# An antibody Fv against a DksA/TraR zinc finger

The Fv covers a surface of the zinc finger DksA/TraR C4-type domain-containing protein that is mostly loop, bordered by helix, with arginines scattered around a small hydrophobic patch. The structures here, and every judgment of whether binding rises, falls or holds, come from computation rather than measurement.

Target: MVNHRTIEDRNTTLSVEDFAALRENLHEQRLFRQEQLLHLSAAATTRADALLDQRAAAQTEVRVKLAASARMVLADVEAALARMDQGRYGTCHLCRGPIARERLMIVPQARYCARCQQVREAGR

Starting Fv: VH: QVQLQQWGAGLLKPSETLSLTCAVYGGSVRGNVRSWIRQPPGKGLEWIGEINRQLRTWYNPSLKSRVTMSVDTSKNQFSLKVSSVTAADTAVYFCARGRSGSGAMDVWGKGTTVTVSS VL: QSVLTQPPSASGTPGQRVSISCSGSSSNTDDIFVWWYQQLPGTAPKLLIFLNKKRPSGVPDRFSGSKSGTSASLAISGLRSEDEADYYCAAIDEISDLLVFGTGTKVTVL

Folding the sequences together gives this model.
Amino acid sequence: MVNHRTIEDRNTTLSVEDFAALRENLHEQRLFRQEQLLHLSAAATTRADALLDQRAAAQTEVRVKLAASARMVLADVEAALARMDQGRYGTCHLCRGPIARERLMIVPQARYCARCQQVREAGR
Amino acid sequence: QVQLQQWGAGLLKPSETLSLTCAVYGGSVRGNVRSWIRQPPGKGLEWIGEINRQLRTWYNPSLKSRVTMSVDTSKNQFSLKVSSVTAADTAVYFCARGRSGSGAMDVWGKGTTVTVSS
Amino acid sequence: QSVLTQPPSASGTPGQRVSISCSGSSSNTDDIFVWWYQQLPGTAPKLLIFLNKKRPSGVPDRFSGSKSGTSASLAISGLRSEDEADYYCAAIDEISDLLVFGTGTKVTVL
Repeated sequence: MVNHRTIEDRNTTLSVEDFAALRENLHEQRLFRQEQLLHLSAAATTRADALLDQRAAAQTEVRVKLAASARMVLADVEAALARMDQGRYGTCHLCRGPIARERLMIVPQARYCARCQQVREAGR
Repeated sequence: QVQLQQWGAGLLKPSETLSLTCAVYGGSVRGNVRSWIRQPPGKGLEWIGEINRQLRTWYNPSLKSRVTMSVDTSKNQFSLKVSSVTAADTAVYFCARGRSGSGAMDVWGKGTTVTVSS
Repeated sequence: QSVLTQPPSASGTPGQRVSISCSGSSSNTDDIFVWWYQQLPGTAPKLLIFLNKKRPSGVPDRFSGSKSGTSASLAISGLRSEDEADYYCAAIDEISDLLVFGTGTKVTVL
């Protein structure tokens, strides 16, 4: 029989129901970013790109930047799903302490607790 | 000031289990993270793994099947075991403490030389 | 698995400035943090720089860290004979969540 004191020594902020909701949210975000990347790829094949060398180069540069950003977010989302599969989800990358439930419900892909996120942003 | 003292058997035969202990002074073993790092002769540092306050572990994948870390709060100590050693496990082994809020290993033990005979 | 690449050696004469690079083969984000460790001959490593550029208490200001994109650098200005040591960068791999040390740089004071 496991008592509450033993469970409290491990200190987790997420229930089984929380995990399921967060996993579903991350899957939805993955699908959204995959679709965004498909639309950016399809836009790169427009006939307008072929007609104007300077304009085509500028539109290509914007598309490349947007696709790079979407790939970075997708990588974060996929990394968060992997952390769930490996039992490592909800732990801060810097301090190895818990990330608050309320923060994860807003930013499921978060790697840092609120305090360490502030430290990271101040160090920029 | 936090200090770490470490010890363990220095000479092993192949297939034996390496067991090292690190005692924490001037602080609690229940701090943020406790880490083990090794350095083969003439080579660089290799992170072995770490254990946090909630007793979650992170292990180097190259060693994961053979490594166990534990904490003994009654003695204020943490330990490393490496099973099935070979000559490739010959190294100086360090324990270290992770710094709160920065993730840095800011306090280190002096190292334990472990030799595995060929 | 990620690798943090450092030059195997660097050298200078007393008073000179020496820089050591640290670059990752699989990281392209500006938001990773890099730590630097000094290992004097025959001793345990010592934390030199944390969070890219911050110095712990007791580390002289002639040691400085910087990061631009995926590349980090440690600079030692006013090089002294006691700076002869091995230097390692470290970071947490963003994908695996595992700590990785750089390949190490031996600094020699001529």

Numbering runs sequentially along each chain, with no antibody scheme. Binder residues carry VH or VL; all others are the target's.

At the start, Arg96 lies against VH Val33 and VH Trp58 and forms salt bridges with VH Glu50 and VL Asp97. Leu94 meets VL Phe33, VL Trp35 and VL Leu51, while VL acids pair with Arg88, Arg111 and Arg120.

## The rim and the loop around Arg96

Serine in place of VH Gly31, with asparagine in place of VL Ser96, makes predicted binding stronger. Neither new residue touches the target consistently, and the old VL serine only grazed Arg88, so the contacts don't explain the gain. Both mutations carry forward.

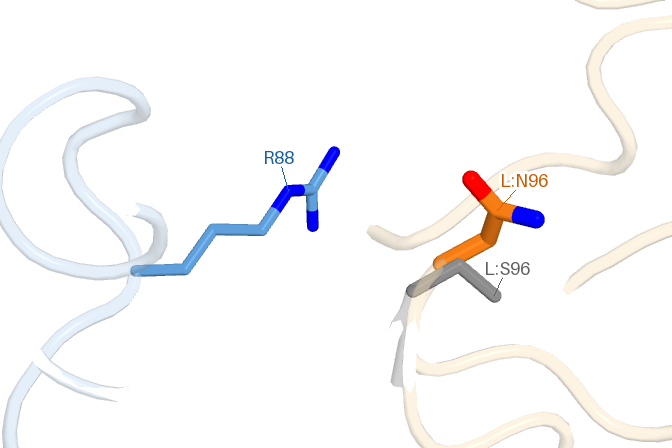
Asparagine in place of VL Ser96 near Arg88, with the old side chain gray, the new one orange and the target blue. Dashes in these pictures mark polar contacts in a single prediction; some don't hold up in repeat predictions, and the text doesn't count them.

With glycine in place of VH Leu55 and leucines in place of VH Arg56 and VH Trp58, computed binding seems weaker than for the best design so far. The arginine's hydrogen bond to the Gly87 backbone goes, as does the tryptophan's packing against Thr91 and Arg96. The leucines only skim the surface and the Fv shifts. Either loss could matter, and the mutant is dropped.

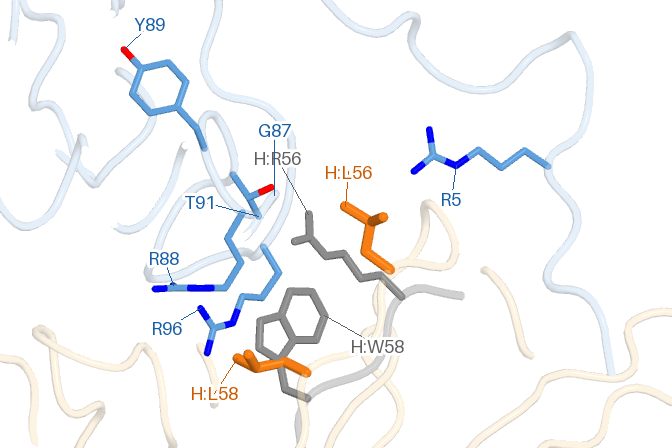
Leucines in place of VH Arg56 and VH Trp58, beside Gly87, Thr91 and Arg96.

Given leucine in place of VH Arg99, isoleucine in place of VH Ser102 and histidine in place of VL Asp97, the modelled complex weakens sharply. The arginine had bonded to the His93 backbone and the aspartate had paired with Arg96. The mutant cannot be placed reliably, so it is discarded with no new contacts to interpret.

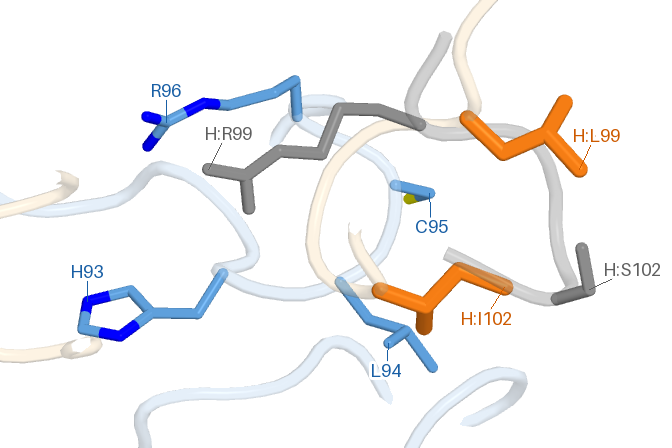
Leucine in place of VH Arg99 and isoleucine in place of VH Ser102, laid onto the earlier pose beside His93 through Arg96.

## Around Leu94 and the neighbouring helix

Glutamine in place of VH Asn52, with methionine in place of VL Phe33, lowers predicted binding. Glutamine keeps the hydrogen bond to the Arg96 backbone, and methionine still lies against Arg120. The cost may be indirect, since VL Glu94 swaps its salt bridge from Arg111 to Arg120 and VH Arg99 leaves Cys95. Neither mutation stays.

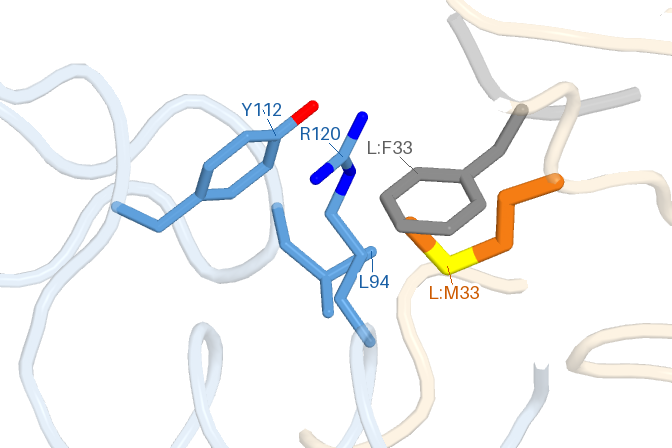
Methionine in place of VL Phe33, with Leu94, Tyr112 and Arg120.

For aspartate in place of VH Ser102, asparagine in place of VH Gly103 and isoleucine in place of VL Leu99, computed affinity seems higher than for the best design so far. The new VH residues only brush Leu94 and its neighbours, and the isoleucine makes no lasting contact. Elsewhere, VL Phe33 and VL Leu51 reach Val119, VH Arg56 bonds to the Tyr89 backbone, and VH Arg99 withdraws from Arg96. Better packing and less charge repulsion may both help. All three mutations are kept.

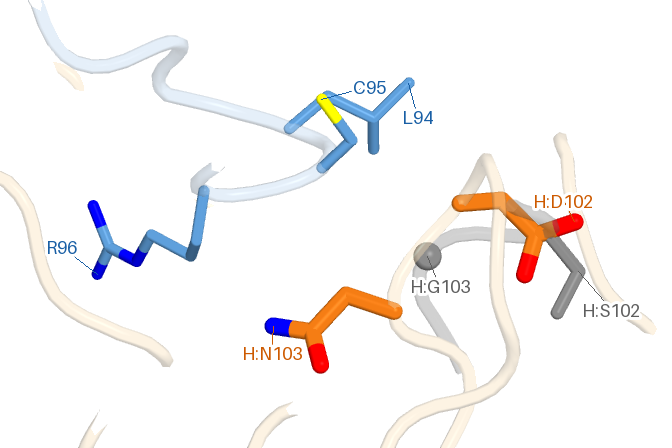
Asparagine in place of VH Gly103 and aspartate in place of VH Ser102 near Leu94, Cys95 and Arg96, with the old binder laid onto the new pose.

Owing to lysine in place of VL Leu51 and threonine in place of VL Asp97, the complex is predicted to weaken greatly. No trustworthy pose emerges, and the pair is rejected. A charge facing Leu94 and Val119 could be costly, as could losing the acid between Arg88 and Arg96.

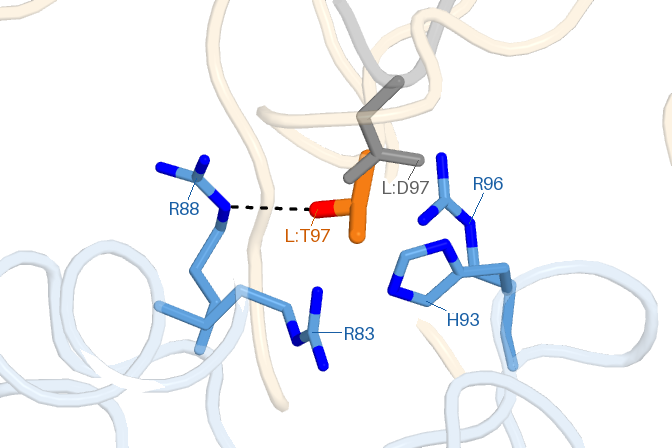
Threonine in place of VL Asp97, with Arg88, His93 and Arg96.

## CDR-L3 and its basic neighbours

Leucine in place of VH Trp58, glutamate in place of VL Asp93 and aspartate in place of VL Glu94 together make modelled binding stronger. The shorter VL Asp94 trades contact with Tyr112 for a salt bridge to Arg111. VH Gln54 now meets Pro98 and VL Ile92 meets His93, although VL Asp97 loses its bridge to Arg96. VH Leu58 and VL Glu93 hardly touch the target. All three carry forward with shared credit, and the tryptophan appears dispensable.

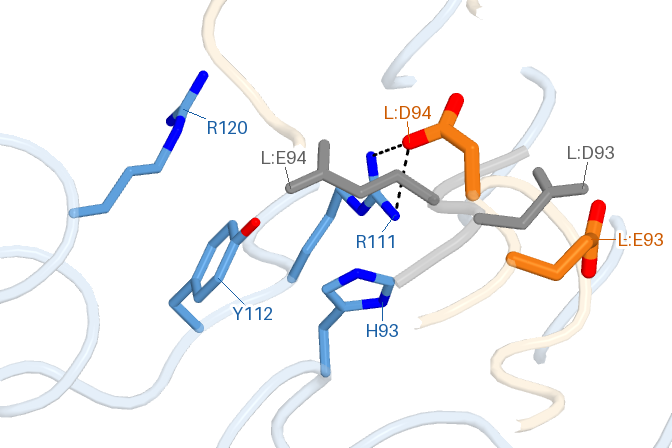
Aspartate in place of VL Glu94 and glutamate in place of VL Asp93, with His93, Arg111 and Tyr112.

With histidine in place of VL Phe33 and glycine in place of VL Asp97, predicted binding seems level with the best design so far. Histidine holds Arg120 but releases Leu94 and Val119. Glycine gives up Arg88 and His93 yet keeps the main-chain bond to Arg96. New packing, including VH Leu58 against Arg88, may compensate. The mutant is not adopted.

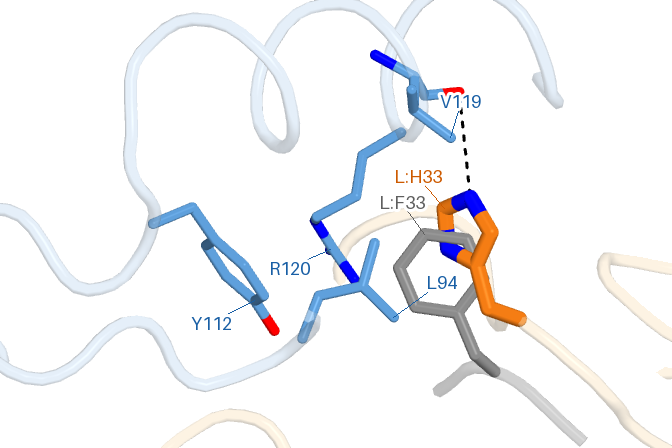
Histidine in place of VL Phe33, with Leu94, Val119 and Arg120.

With glutamate in place of VH Asn103 and histidine in place of VL Asp97, the computed complex weakens. Glutamate rests on Cys95 instead of Arg96, and histidine fits against Thr91 and His93 without the Arg88 salt bridge. The Fv shifts, taking VH Val33 and VH Asn52 off Arg96, which plausibly explains the loss. Both mutations are dropped.

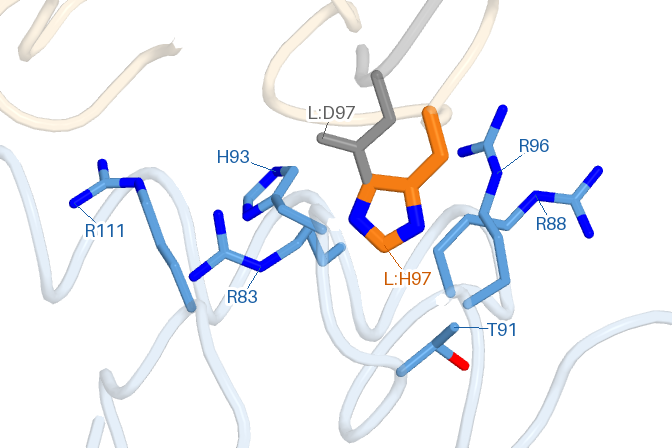
Histidine in place of VL Asp97, with Arg88, Thr91, His93 and Arg96.

## CDR-H3 and the flanking loops

Glycines in place of VH Arg53 and VH Arg56, with glutamate in place of VH Asp102, make predicted binding far weaker. VH Arg53 had no stable contact, but VH Arg56 bonded to Thr91 and the Tyr89 backbone, which glycine has no side chain to reach. The glutamate finds Arg115, yet the pose moves and VL Leu51 leaves Leu94. The set is discarded.

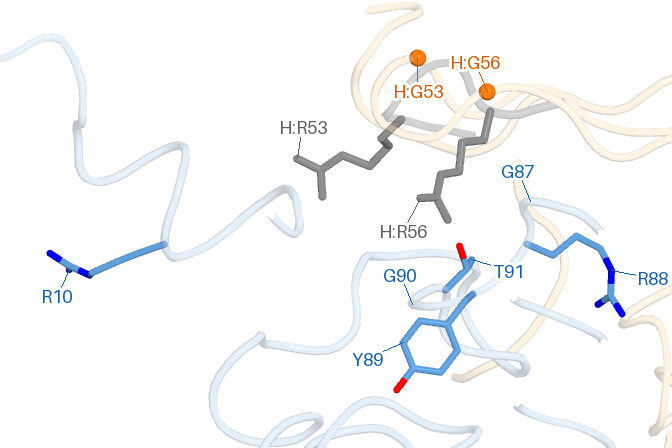
Glycines in place of VH Arg56 and VH Arg53, beside Gly87 through Thr91.

For proline in place of VH Asn103, glutamate in place of VL Asp94 and threonine in place of VL Asn96, modelled affinity seems about equal to that of the best design so far. Proline keeps the packing against Arg96 and adds Leu94, while threonine stays at the fringe near Arg88. Glutamate still pairs with Arg111, suggesting that either acid serves. Nothing is carried forward.

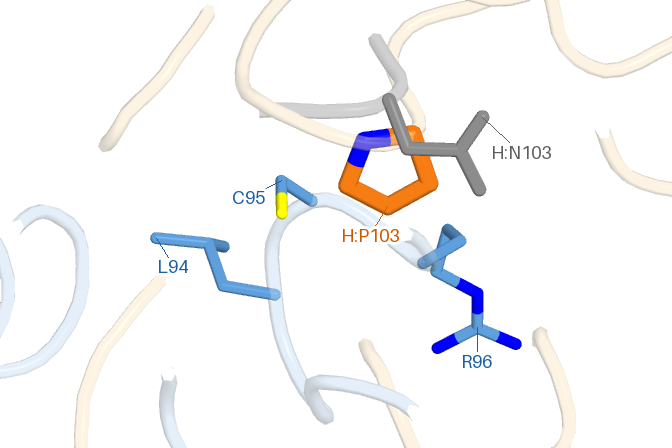
Proline in place of VH Asn103, with Leu94, Cys95 and Arg96.

Owing to serine in place of VH Asn103, tryptophan in place of VL Phe33 and tyrosine in place of VL Leu51, the complex is expected to weaken. Serine exchanges packing against Arg96 for hydrogen bonds to the Leu94 backbone. Tyrosine covers the same residues as leucine, and tryptophan loses Val119, so the larger rings seem to add little. None is retained.

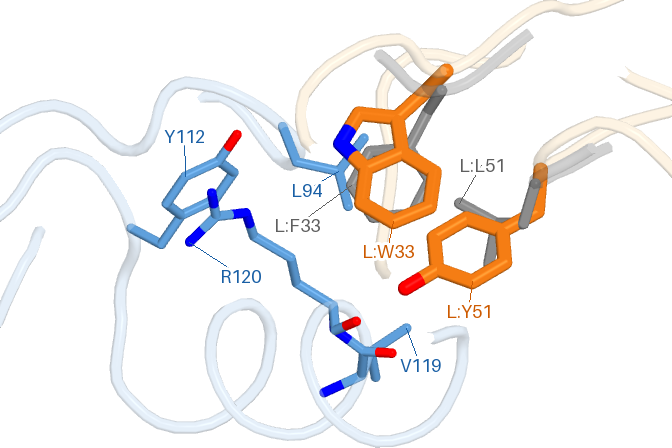
Tryptophan in place of VL Phe33 and tyrosine in place of VL Leu51, with Leu94, Val119 and Arg120.

## CDR-H2 along the target loop

Threonine in place of VH Arg56, glycine in place of VH Asn103 and proline in place of VL Ile99 make computed binding much weaker. Glycine and proline both contact Arg96, but threonine is probably too short for the arginine's bonds to Tyr89 and Thr91. The Fv moves, and VL Ile92 comes off His93 and Leu94. The mutant is set aside.

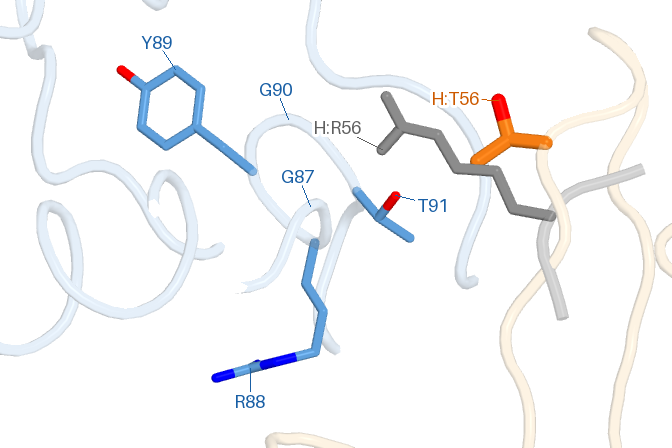
Threonine in place of VH Arg56, beside Gly87 through Thr91.

With tryptophan in place of VH Glu50 and leucine in place of VL Asp94, predicted affinity seems far below that of the best design so far. Tryptophan still lies against Arg96 and leucine keeps the main-chain bond to Arg111, but neither can form a salt bridge. Lost charge pairing is the likely cause, though the two sites can't be separated. Both acids stay.

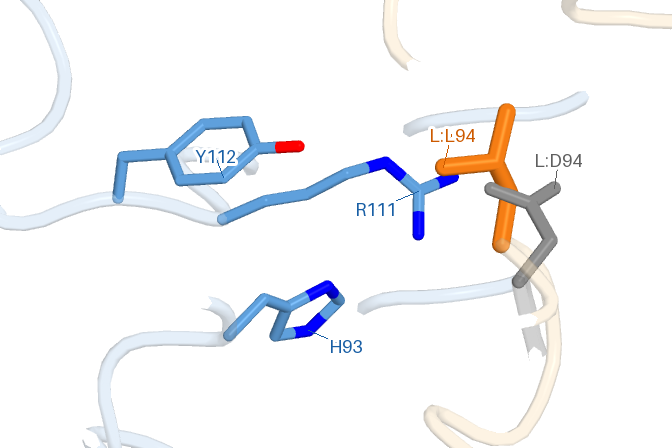
Leucine in place of VL Asp94, with His93, Arg111 and Tyr112.

Given aspartate in place of VH Glu50, leucine in place of VH Gln54 and alanine in place of VH Asp102, the modelled complex weakens severely. Aspartate still pairs with Arg96, leucine still meets Pro98 and alanine grazes Leu94. However, Arg96 loses its packing with the VH acid and VH Asn103, and VL Phe33 leaves Leu94 and Val119. The shorter acid may disturb the fit, but the contacts only partly explain so large a drop. The mutant is rejected.

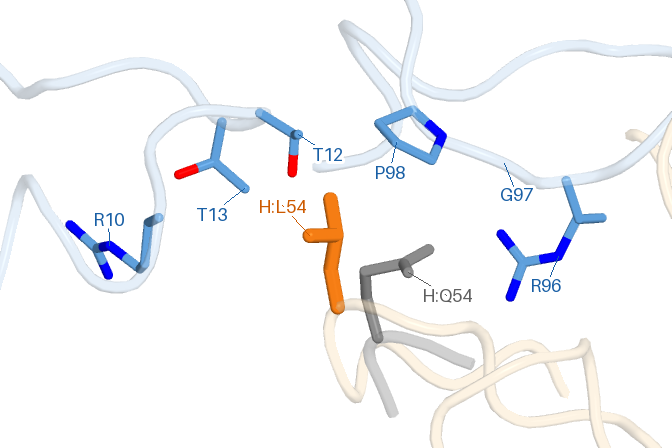
Leucine in place of VH Gln54, with Arg96, Gly97 and Pro98.

## The whole interface

The best design overall is the seventh mutant, carrying VH Ser31, VH Leu58, VH Asp102, VH Asn103, VL Glu93, VL Asp94, VL Asn96 and VL Ile99. It is predicted to bind far better than the starting Fv, with moderate confidence in the interface.

Final Fv: VH: QVQLQQWGAGLLKPSETLSLTCAVYGGSVRSNVRSWIRQPPGKGLEWIGEINRQLRTLYNPSLKSRVTMSVDTSKNQFSLKVSSVTAADTAVYFCARGRSGDNAMDVWGKGTTVTVSS VL: QSVLTQPPSASGTPGQRVSISCSGSSSNTDDIFVWWYQQLPGTAPKLLIFLNKKRPSGVPDRFSGSKSGTSASLAISGLRSEDEADYYCAAIEDINDLIVFGTGTKVTVL

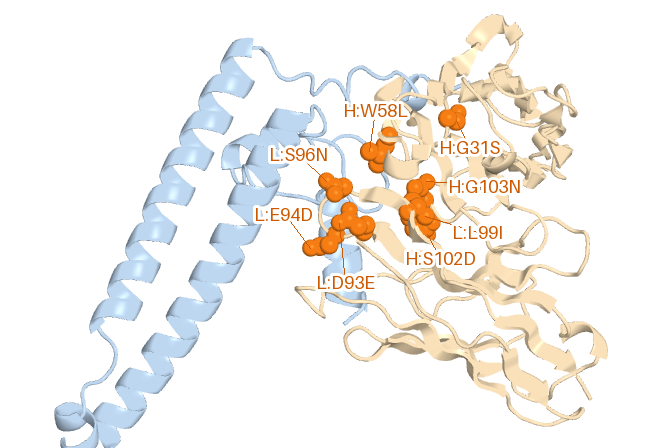
The final complex, with the target pale blue, the binder pale orange and side chains that differ from the start as orange spheres.

Because mutations always came in groups, preferences at single positions are inferences. The predictions favor enclosing Arg96, with VH Glu50 pairing its charge, VH Asn52 bonding to its backbone, and VH Val33 and an asparagine or proline at VH position 103 packed alongside. They favor the long hydrogen-bond donor VH Arg56 reaching Tyr89 and Thr91, either acid at VL position 94 facing Arg111, and VL Asp31 facing Arg120. Leu94 suits the hydrophobic cover of VL Phe33, VL Trp35, VL Leu51 and VL Ile92.

The changes to avoid are those that accompany weaker predicted binding: replacing VH Glu50 or VH Arg56, putting lysine or larger rings over Leu94 and Val119, and putting histidine or threonine in place of VL Asp97, where only aspartate and glycine appear comfortable.